# Substitutions in a nanobody against a bacterial DUF6922 protein

The target is a bacterial protein containing a DUF6922 domain, and the binder is a 125-residue nanobody.

Target sequence: MKKMNTSNQTTKLPNNLKKYFWDCDFESLNIKEYPVFIIERILNFGNLDSVRWLSFNTDETTIIRIINKSRNLTKKTKNYWETMLG

Starting design: QVQLQESGGGLVQPGGSLRLSCAASGLTFSRSATGWFRQAPGKEREFVAMIRRRSGITDYADSVKGRFTISRDNGKNTVYLQMDSLKPEDTAVYYCAASSKRKLFYENPEDYDSWGQGTQVTVSS

Structure prediction before any mutation:
């Protein structure tokens, strides 16, 4: 997983995101160690506010690259976020 | 050559309303993310609202949510900012801005590559 290189580094995810991580130990997640997994999950299941949280806590260019190139996003997810770009 | 021109500013009493307009030449608002920023004396330029080019989904600064509405008329190539329930804290020069950049969020001035000259809004009794 690629680590973030930003000044705003958050180790824990806020509790309002817990509902998107039903299949793992939510309390052990942090955006620095598991950025791709967390980003993909939030893009697939989250909302605009949860992606805004990502943009403050990860590099936005990384989020956009995942939208464009990830094989772990649904077709609906890719289409939605591509229309949000711009 | 891209030019953005704001209009509709003025003096208004607290609780009043104004509608700002931003007309463009050299670009098409339906193909650009568009936003409004404001700058009060002695302060940095701050985000007010933006509208996305394709989805039309909007974002607002917390301080203006519920009071301000951004909209776009593609036929007139014009973006508007409807400002209701105005407060003295809303006093500022308001700037229209447009971006050709491919981003998710456009809350920073650096996200925009075209700017208008600004229009003064003064809220005073």
């Amino acid at each position: 997983m690629k680590k973030m290189n930003t000044s705003n580094q958050t180790t824990k995810l806020p509790n309002n995101l817990k509902k998107y991580f039903w299949d793992c130990d939510f309390e052990s997640l942090n955006i620095k160690e598991y950025p791709v997994f967390i980003i993909e999950r939030i893009l697939n299941f989250g909302n605009l506010d949860s992606v805004r949280w990502l943009s403050f806590n990860t590099d936005e260019t990384t989020i956009i690259r995942i939208i464009n190139k990830s094989r772990n996003l649904t077709k609906k997810t890719k289409n939605y976020w591509e229309t949000m770009l711009g | 050559q891209v030019q953005l021109q704001e209009s509709g500013g003025g003096l208004v009493q607290p609780g009043g309303s104004l509608r700002l307009s931003c007309a463009a030449s050299g670009l098409t608002f339906s193909r650009s993310a568009t936003g409004w920023f404001r700058q009060a004396p002695g302060k940095e330029r701050e985000f007010v609202a933006m509208i996305r080019r394709r989805s039309g989904i909007t974002d607002y600064a917390d301080s203006v949510k519920g009071r301000f509405t951004i909209s776009r008329d593609n036929g007139k190539n014009t973006v508007y900012l409807q400002m209701d329930s105005l407060k003295p804290e809303d006093t500022a020069v308001y700037y229209c801005a447009a971006s050709s950049k491919r981003k998710l969020f456009y809350e920073n001035p650096e996200d925009y590559d075209s700017w208008g000259q600004g229009t003064q809004v003064t809220v005073s009794s």

Residues are numbered sequentially along each chain, not by an antibody scheme. Every structure and outcome here comes from computation, and none has been measured in an experiment.

The starting design sits against a mostly helical surface and the target's last residue, G86. In the binder's CDR3, L104 nestles among target I63, I64, I67 and L85, while F105 lies against target L48, V51, R52 and S55. Binder K103 forms a salt bridge with target E60, and R102 and Y106 hydrogen-bond to target N68 and G86, respectively. Binder D59 and E107 pair with target R52, and CDR2 covers target T83, M84 and G86.

Each trial modifies the current lead, the best design so far, and is compared with it. Substitutions always refer to the binder.

## Trial 1: K103L

The predicted effect of K103L on binding is strongly negative. The CDR3 lysine pairs with target E60 and makes a backbone hydrogen bond to G86. Leucine cannot supply that charge pairing, a plausible cause, but the variant has no reliable pose to inspect.

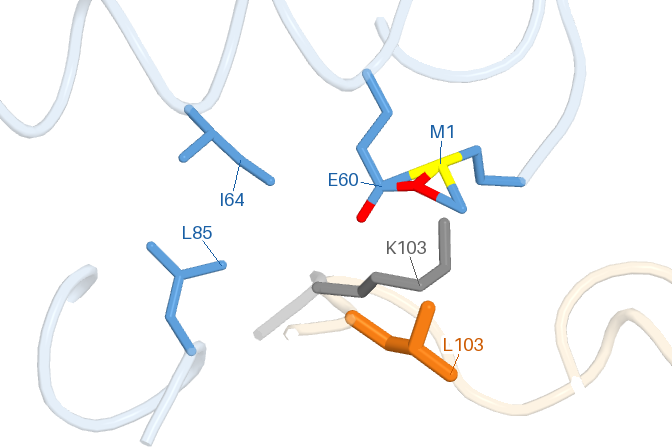
K103L near target E60, I64 and L85, with the old side chain gray, the new one orange and target residues blue. Only one of the repeated predictions is pictured each time, with dashes for its possible hydrogen bonds; the text follows the consensus of the predictions, so the two can differ.

## Trial 2: F105I

With F105I, modelled binding drops. Isoleucine keeps the backbone hydrogen bond to target E60 and still touches target R52, but loses L48, V51 and S55. A short, branched side chain apparently cannot cover the surface that the ring spans.

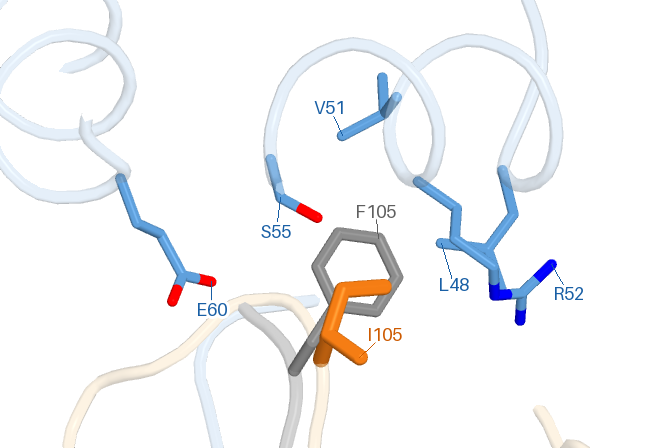
F105I beside target L48, V51, R52, S55 and E60.

## Trial 3: F105Y

The F105Y variant is expected to bind worse. Tyrosine retains phenylalanine's contacts and adds hydrogen bonds to the backbone of target L48 and R52, so the contacts alone do not explain the result. Stripping water from the hydroxyl may cost more than those bonds return.

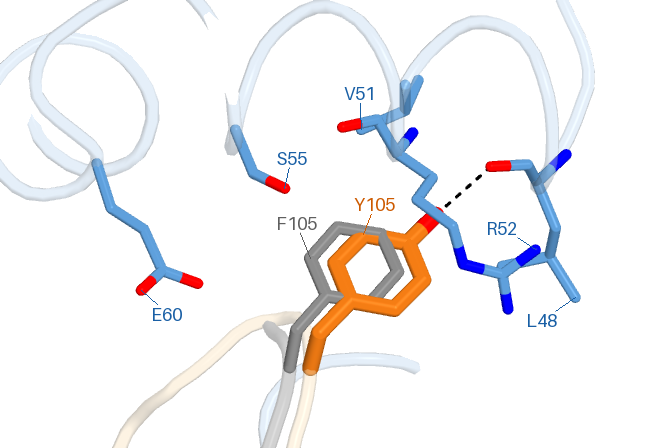
F105Y beside target L48, V51, R52, S55 and E60.

## Trial 4: R52K/K103R/L104I

Judged against the current lead, R52K/K103R/L104I weakens predicted binding. In CDR2, K52 gains a hydrogen bond to the backbone of target M84. In CDR3, R103 touches target E60 without the salt bridge, and I104 gives up target I63, I64 and I67 while gaining W81. Either loss could matter, and this trial cannot separate them.

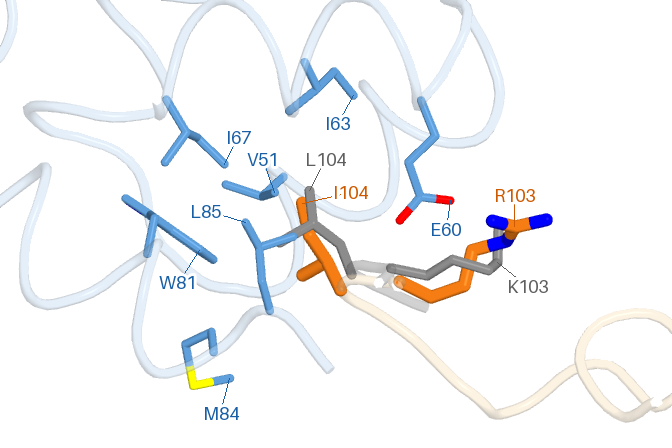
L104I and K103R among target E60, I63, I67, W81 and L85.

## Trial 5: F105L

In the model, F105L leaves the binder worse at binding. Leucine touches only target R52, and the backbone hydrogen bond to E60 disappears too. Together with the isoleucine result, this suggests that hydrophobicity is not enough without the ring's breadth.

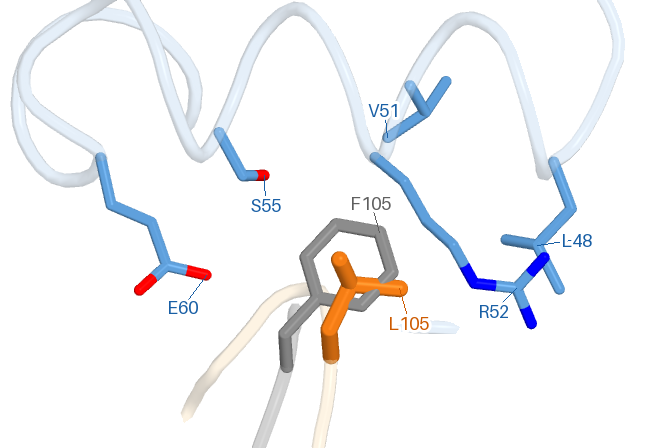
F105L beside target L48, V51, R52, S55 and E60.

## Trial 6: R54Y/L104M/Y106F

The R54Y/L104M/Y106F variant is predicted to bind less well. CDR2 position 54 loses its contact with target T83. M104 trades target I64 and I67 for V51 and W81, and F106 touches target G86 without tyrosine's hydrogen bond. No single substitution can be blamed.

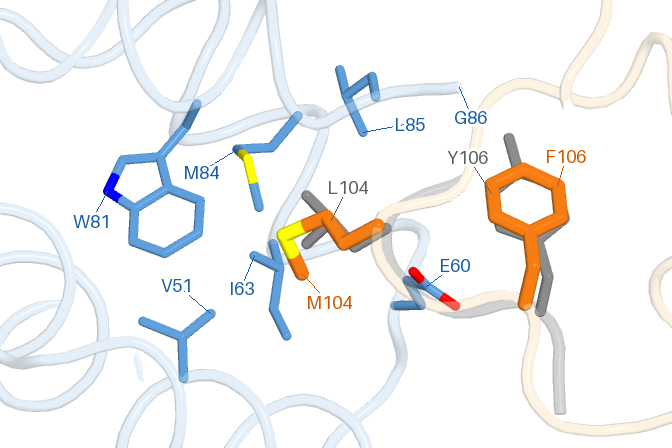
L104M and Y106F near target V51, I63, W81, L85 and G86.

## Trial 7: R53A

The computed effect of R53A on binding is about neutral. The CDR2 arginine rests against target G86, whereas alanine engages it through a backbone hydrogen bond. The long side chain seems dispensable, but with no clear gain the lead keeps R53.

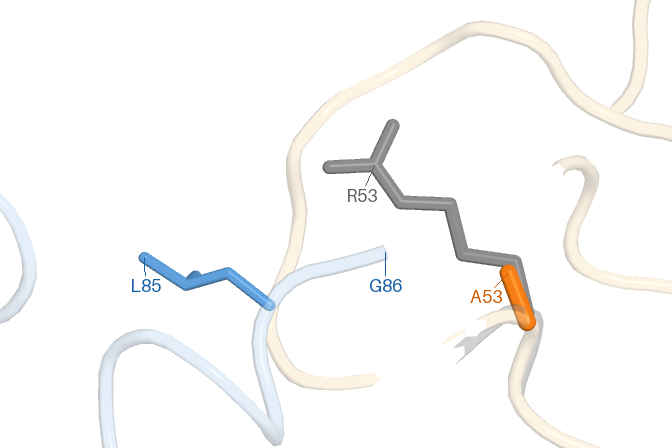
R53A next to target L85 and G86.

## Trial 8: Y106F

With Y106F alone, modelled binding rises. Removing the hydroxyl sacrifices a hydrogen bond to target G86, though the ring stays in contact. Binder R53 gains a hydrogen bond to the backbone of target L85, and L104 exchanges target I63 for M84. This resettling may explain the gain. Y106F is carried forward, and its success suggests that the other substitutions caused the decline in trial 6.

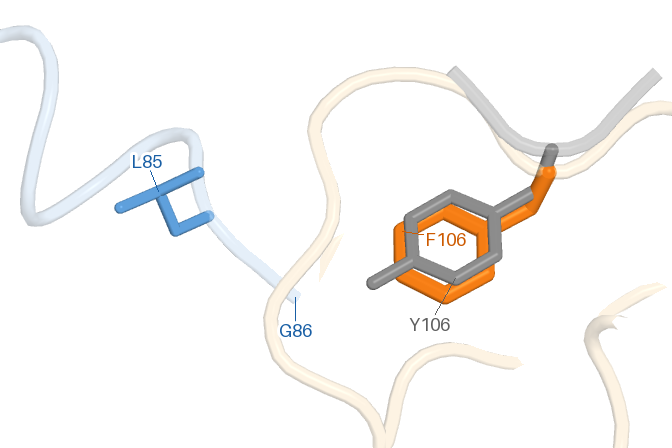
Y106F next to target L85 and G86.

## Trial 9: K103H/E107D/N108A/D111R

The K103H/E107D/N108A/D111R variant is expected to bind better. The pose shifts with these CDR3 changes. H103 hydrogen-bonds to target E60 in place of lysine's salt bridge, and D107 preserves the pairing with target R52.

Two positions that had no stable contact now join the interface. A108 touches target F56, while R111 lies against F56, hydrogen-bonds to target S55 and forms a salt bridge with E60. Replacing an acid with a base near E60 makes chemical sense, although this trial cannot assign the credit. The whole set enters the lead.

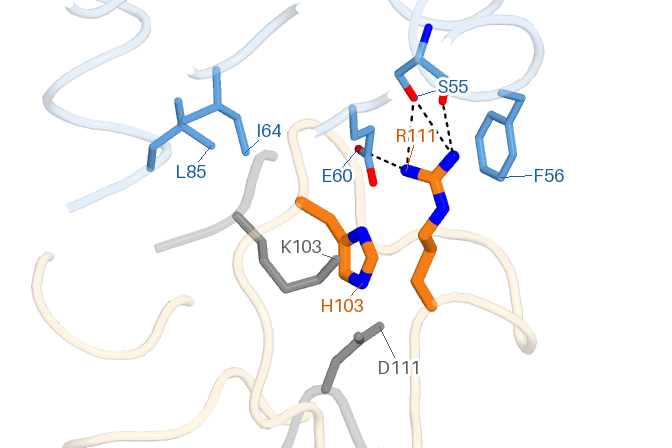
K103H and D111R near target S55, F56, E60 and I64.

## Trial 10: S32T/S55R/F106Y

Compared with the current lead, S32T/S55R/F106Y improves predicted binding. In CDR2, the binder's serine only grazes target T83, whereas the longer R55 rests against it. CDR1 position 32 has no lasting target contact with either residue, and in the shifted pose neither does position 106. The T83 contact is the visible candidate, but it is not tested alone. All three substitutions are kept, restoring Y106.

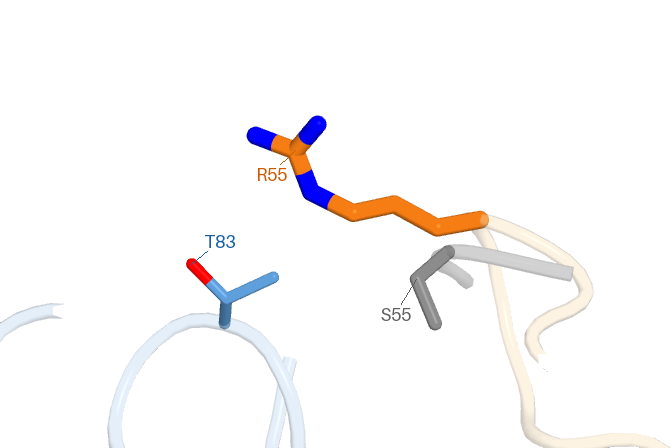
S55R next to target T83.

## Trial 11: H103G

In the model, H103G leaves the binder much worse at binding. Glycine gains a backbone hydrogen bond to target G86 but loses histidine's hold on E60, and neighbouring L104 loses side-chain contact with target E60 and I63. As with K103L, the likely problem is the missing polar partner for E60. Glycine may also loosen the loop.

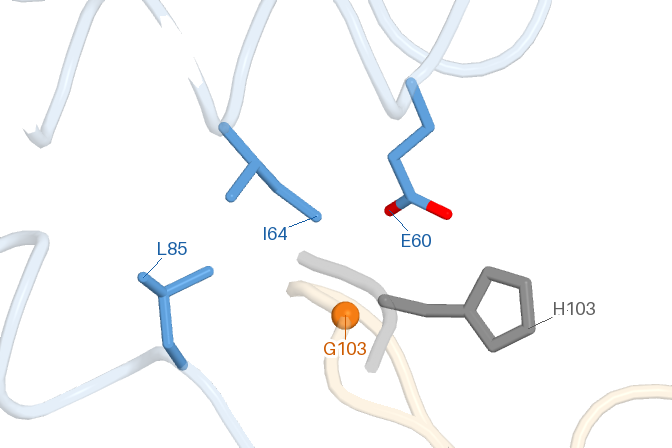
H103G near target E60, I64 and L85.

## Trial 12: R52Q/R102Y/R111L

The R52Q/R102Y/R111L variant is predicted to bind far worse. Binder Q52 keeps the hydrogen bond to target M84 but no longer packs against it, and Y102 touches target L85 as arginine does. L111 loses all of arginine's contacts with target S55, F56 and E60. That is the most conspicuous loss, though the other substitutions may contribute.

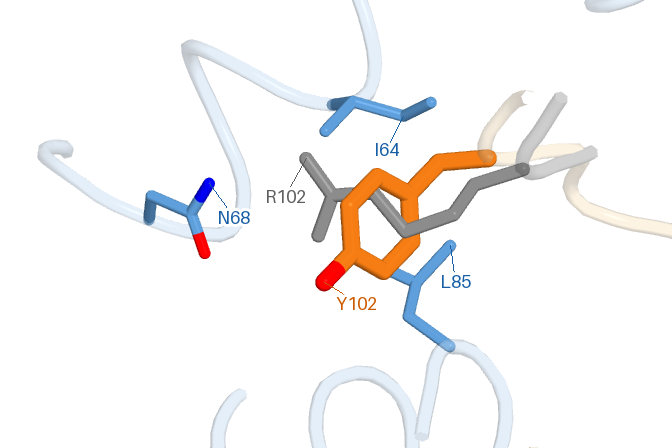
R102Y near target I64, N68 and L85.

## Trial 13: R31D/H103A/D107T/R111D

The computed effect of R31D/H103A/D107T/R111D on binding is strongly negative. CDR1 position 31 has no stable contact before or after. A103 loses the hydrogen bond to target E60, T107 loses the salt bridge to target R52, and D111 puts a negative charge beside E60. The combination probably fails because it dismantles several polar pairings while adding repulsion.

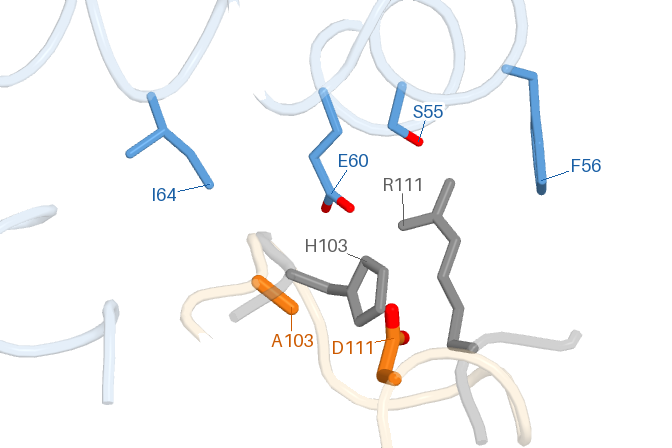
R111D and H103A near target S55, F56, E60 and I64.

## Trial 14: R53F/R55N/I57R/F105M

With R53F/R55N/I57R/F105M, modelled binding falls sharply. In CDR2, F53 loses arginine's faint contact with the target, N55 swaps packing on target T83 for a hydrogen bond to its backbone, and R57 moves from target M84 to T83. M105 gains target L48 but loses S55 and W81. This fits the earlier preference for phenylalanine without isolating it.

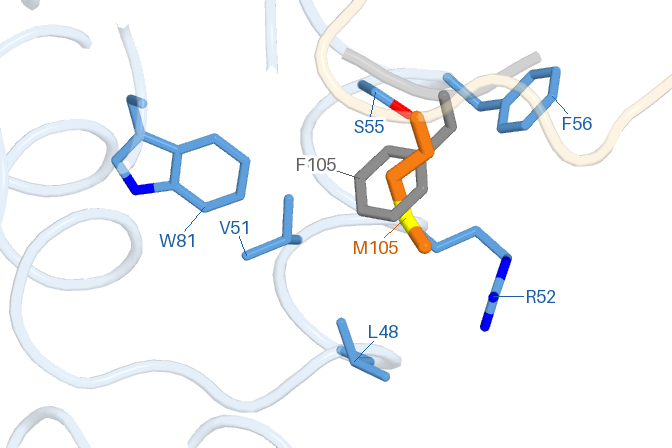
F105M among target L48, V51, R52, S55 and W81.

## Trial 15: R102Y/H103D/L104I/F105H

The R102Y/H103D/L104I/F105H variant is expected to bind much worse. No dependable pose emerges, so its contacts are unknown. Aspartate would bring a like charge toward target E60, while isoleucine and histidine would alter the shape and polarity of the loop's hydrophobic centre.

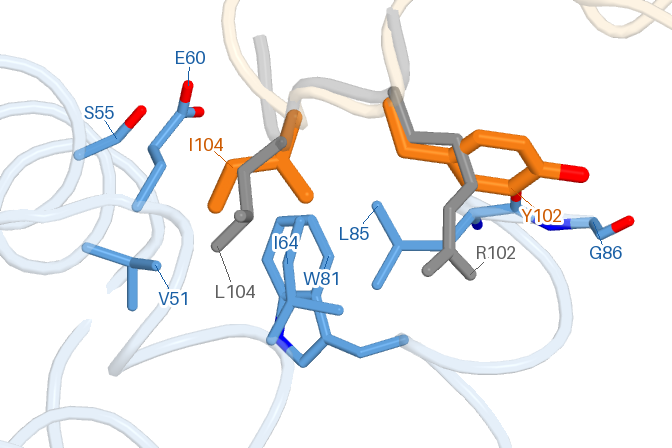
L104I and R102Y laid onto the earlier design's pose, near target E60, I64, W81 and L85.

## Trial 16: R111P

Against the current lead, R111P diminishes predicted binding. Proline makes none of arginine's contacts with target S55, F56 and E60, and binder A108 and E110 also lose F56. This single substitution supports a real contribution from R111, although proline may distort the backbone as well.

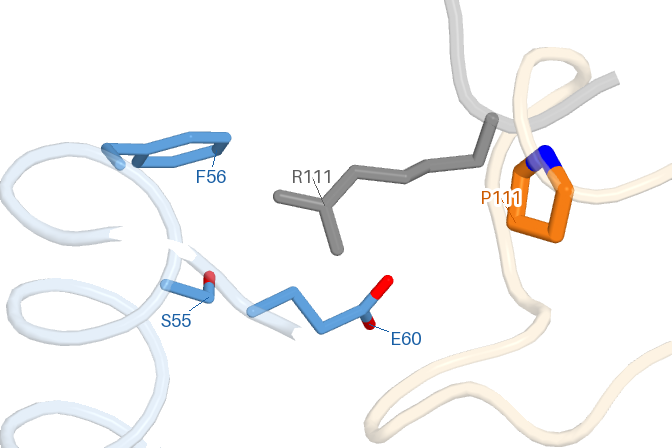
R111P near target S55, F56 and E60.

## Trial 17: L104F

In the model, L104F leaves the binder far worse at binding. Phenylalanine keeps leucine's contacts with target E60, I63, I64 and W81 and adds I67 and L85, while binder I57 loses target M84. These contacts do not readily explain so large a drop. The rigid ring may fit poorly where leucine sits comfortably.

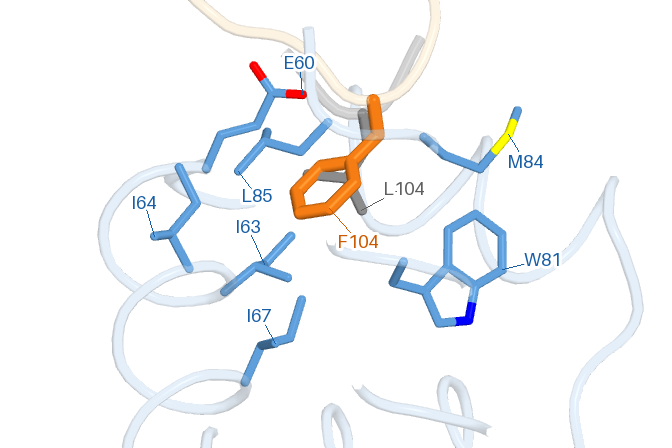
L104F among target E60, I63, I64, I67, W81 and L85.

## Trial 18: L104I/F105L/R111G

The L104I/F105L/R111G variant is predicted to bind far worse. The model cannot place it confidently. It reshapes both central hydrophobic residues and removes the arginine that reaches target S55, F56 and E60, so the losses plausibly compound.

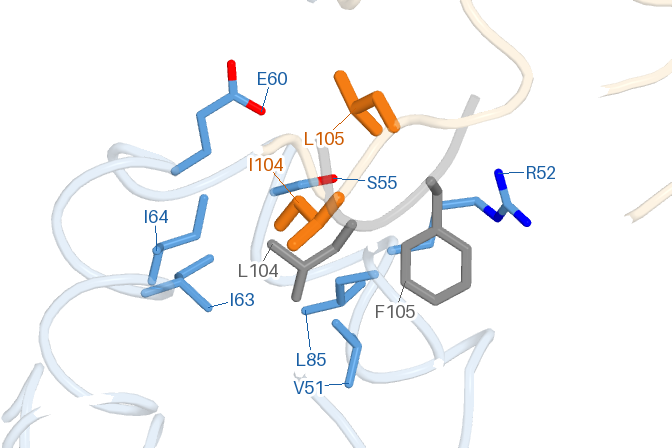
L104I and F105L near target V51, R52, S55, I63 and I64.

## The final design

The best design overall comes from trial 10. It carries S32T/S55R/K103H/E107D/N108A/D111R, has a confidently modelled interface and is predicted to bind far better than the start.

Final sequence: QVQLQESGGGLVQPGGSLRLSCAASGLTFSRTATGWFRQAPGKEREFVAMIRRRRGITDYADSVKGRFTISRDNGKNTVYLQMDSLKPEDTAVYYCAASSKRHLFYDAPERYDSWGQGTQVTVSS

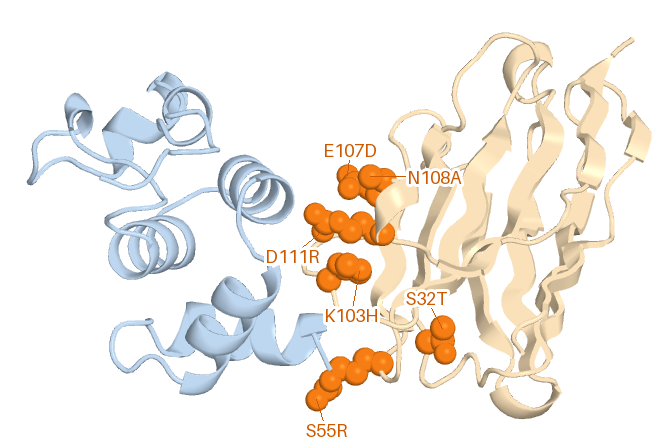
The final complex, with the target pale blue, the binder pale orange and side chains that differ from the start as orange spheres.

## What this target wants from a binder

The predictions favor a closely fitted hydrophobic pair in CDR3: leucine at 104 against target I63, I64 and W81, and phenylalanine at 105 across target V51, R52, S55 and W81. Around that pair, they favor polar partners for the target's charges. Target E60 takes a hydrogen-bond donor at 103, histidine in the final design, and arginine at 111, which also reaches target S55 and F56. An acid at 107 pairs with target R52.

Binder A108 and E110 add contact with target F56, while binder R52, R55, I57 and R102 cover the target's T83 to L85, though their individual contributions are untested. Position 53 tolerates alanine, and both aromatic residues tried at 106 appear in improved designs.

The predictions argue against removing E60's partners or placing acids beside it, enlarging L104 to a ring, and making F105 aliphatic or adding a hydroxyl to it. Extra contacts alone are a poor guide, since F105Y and L104F both add some and both lower predicted binding.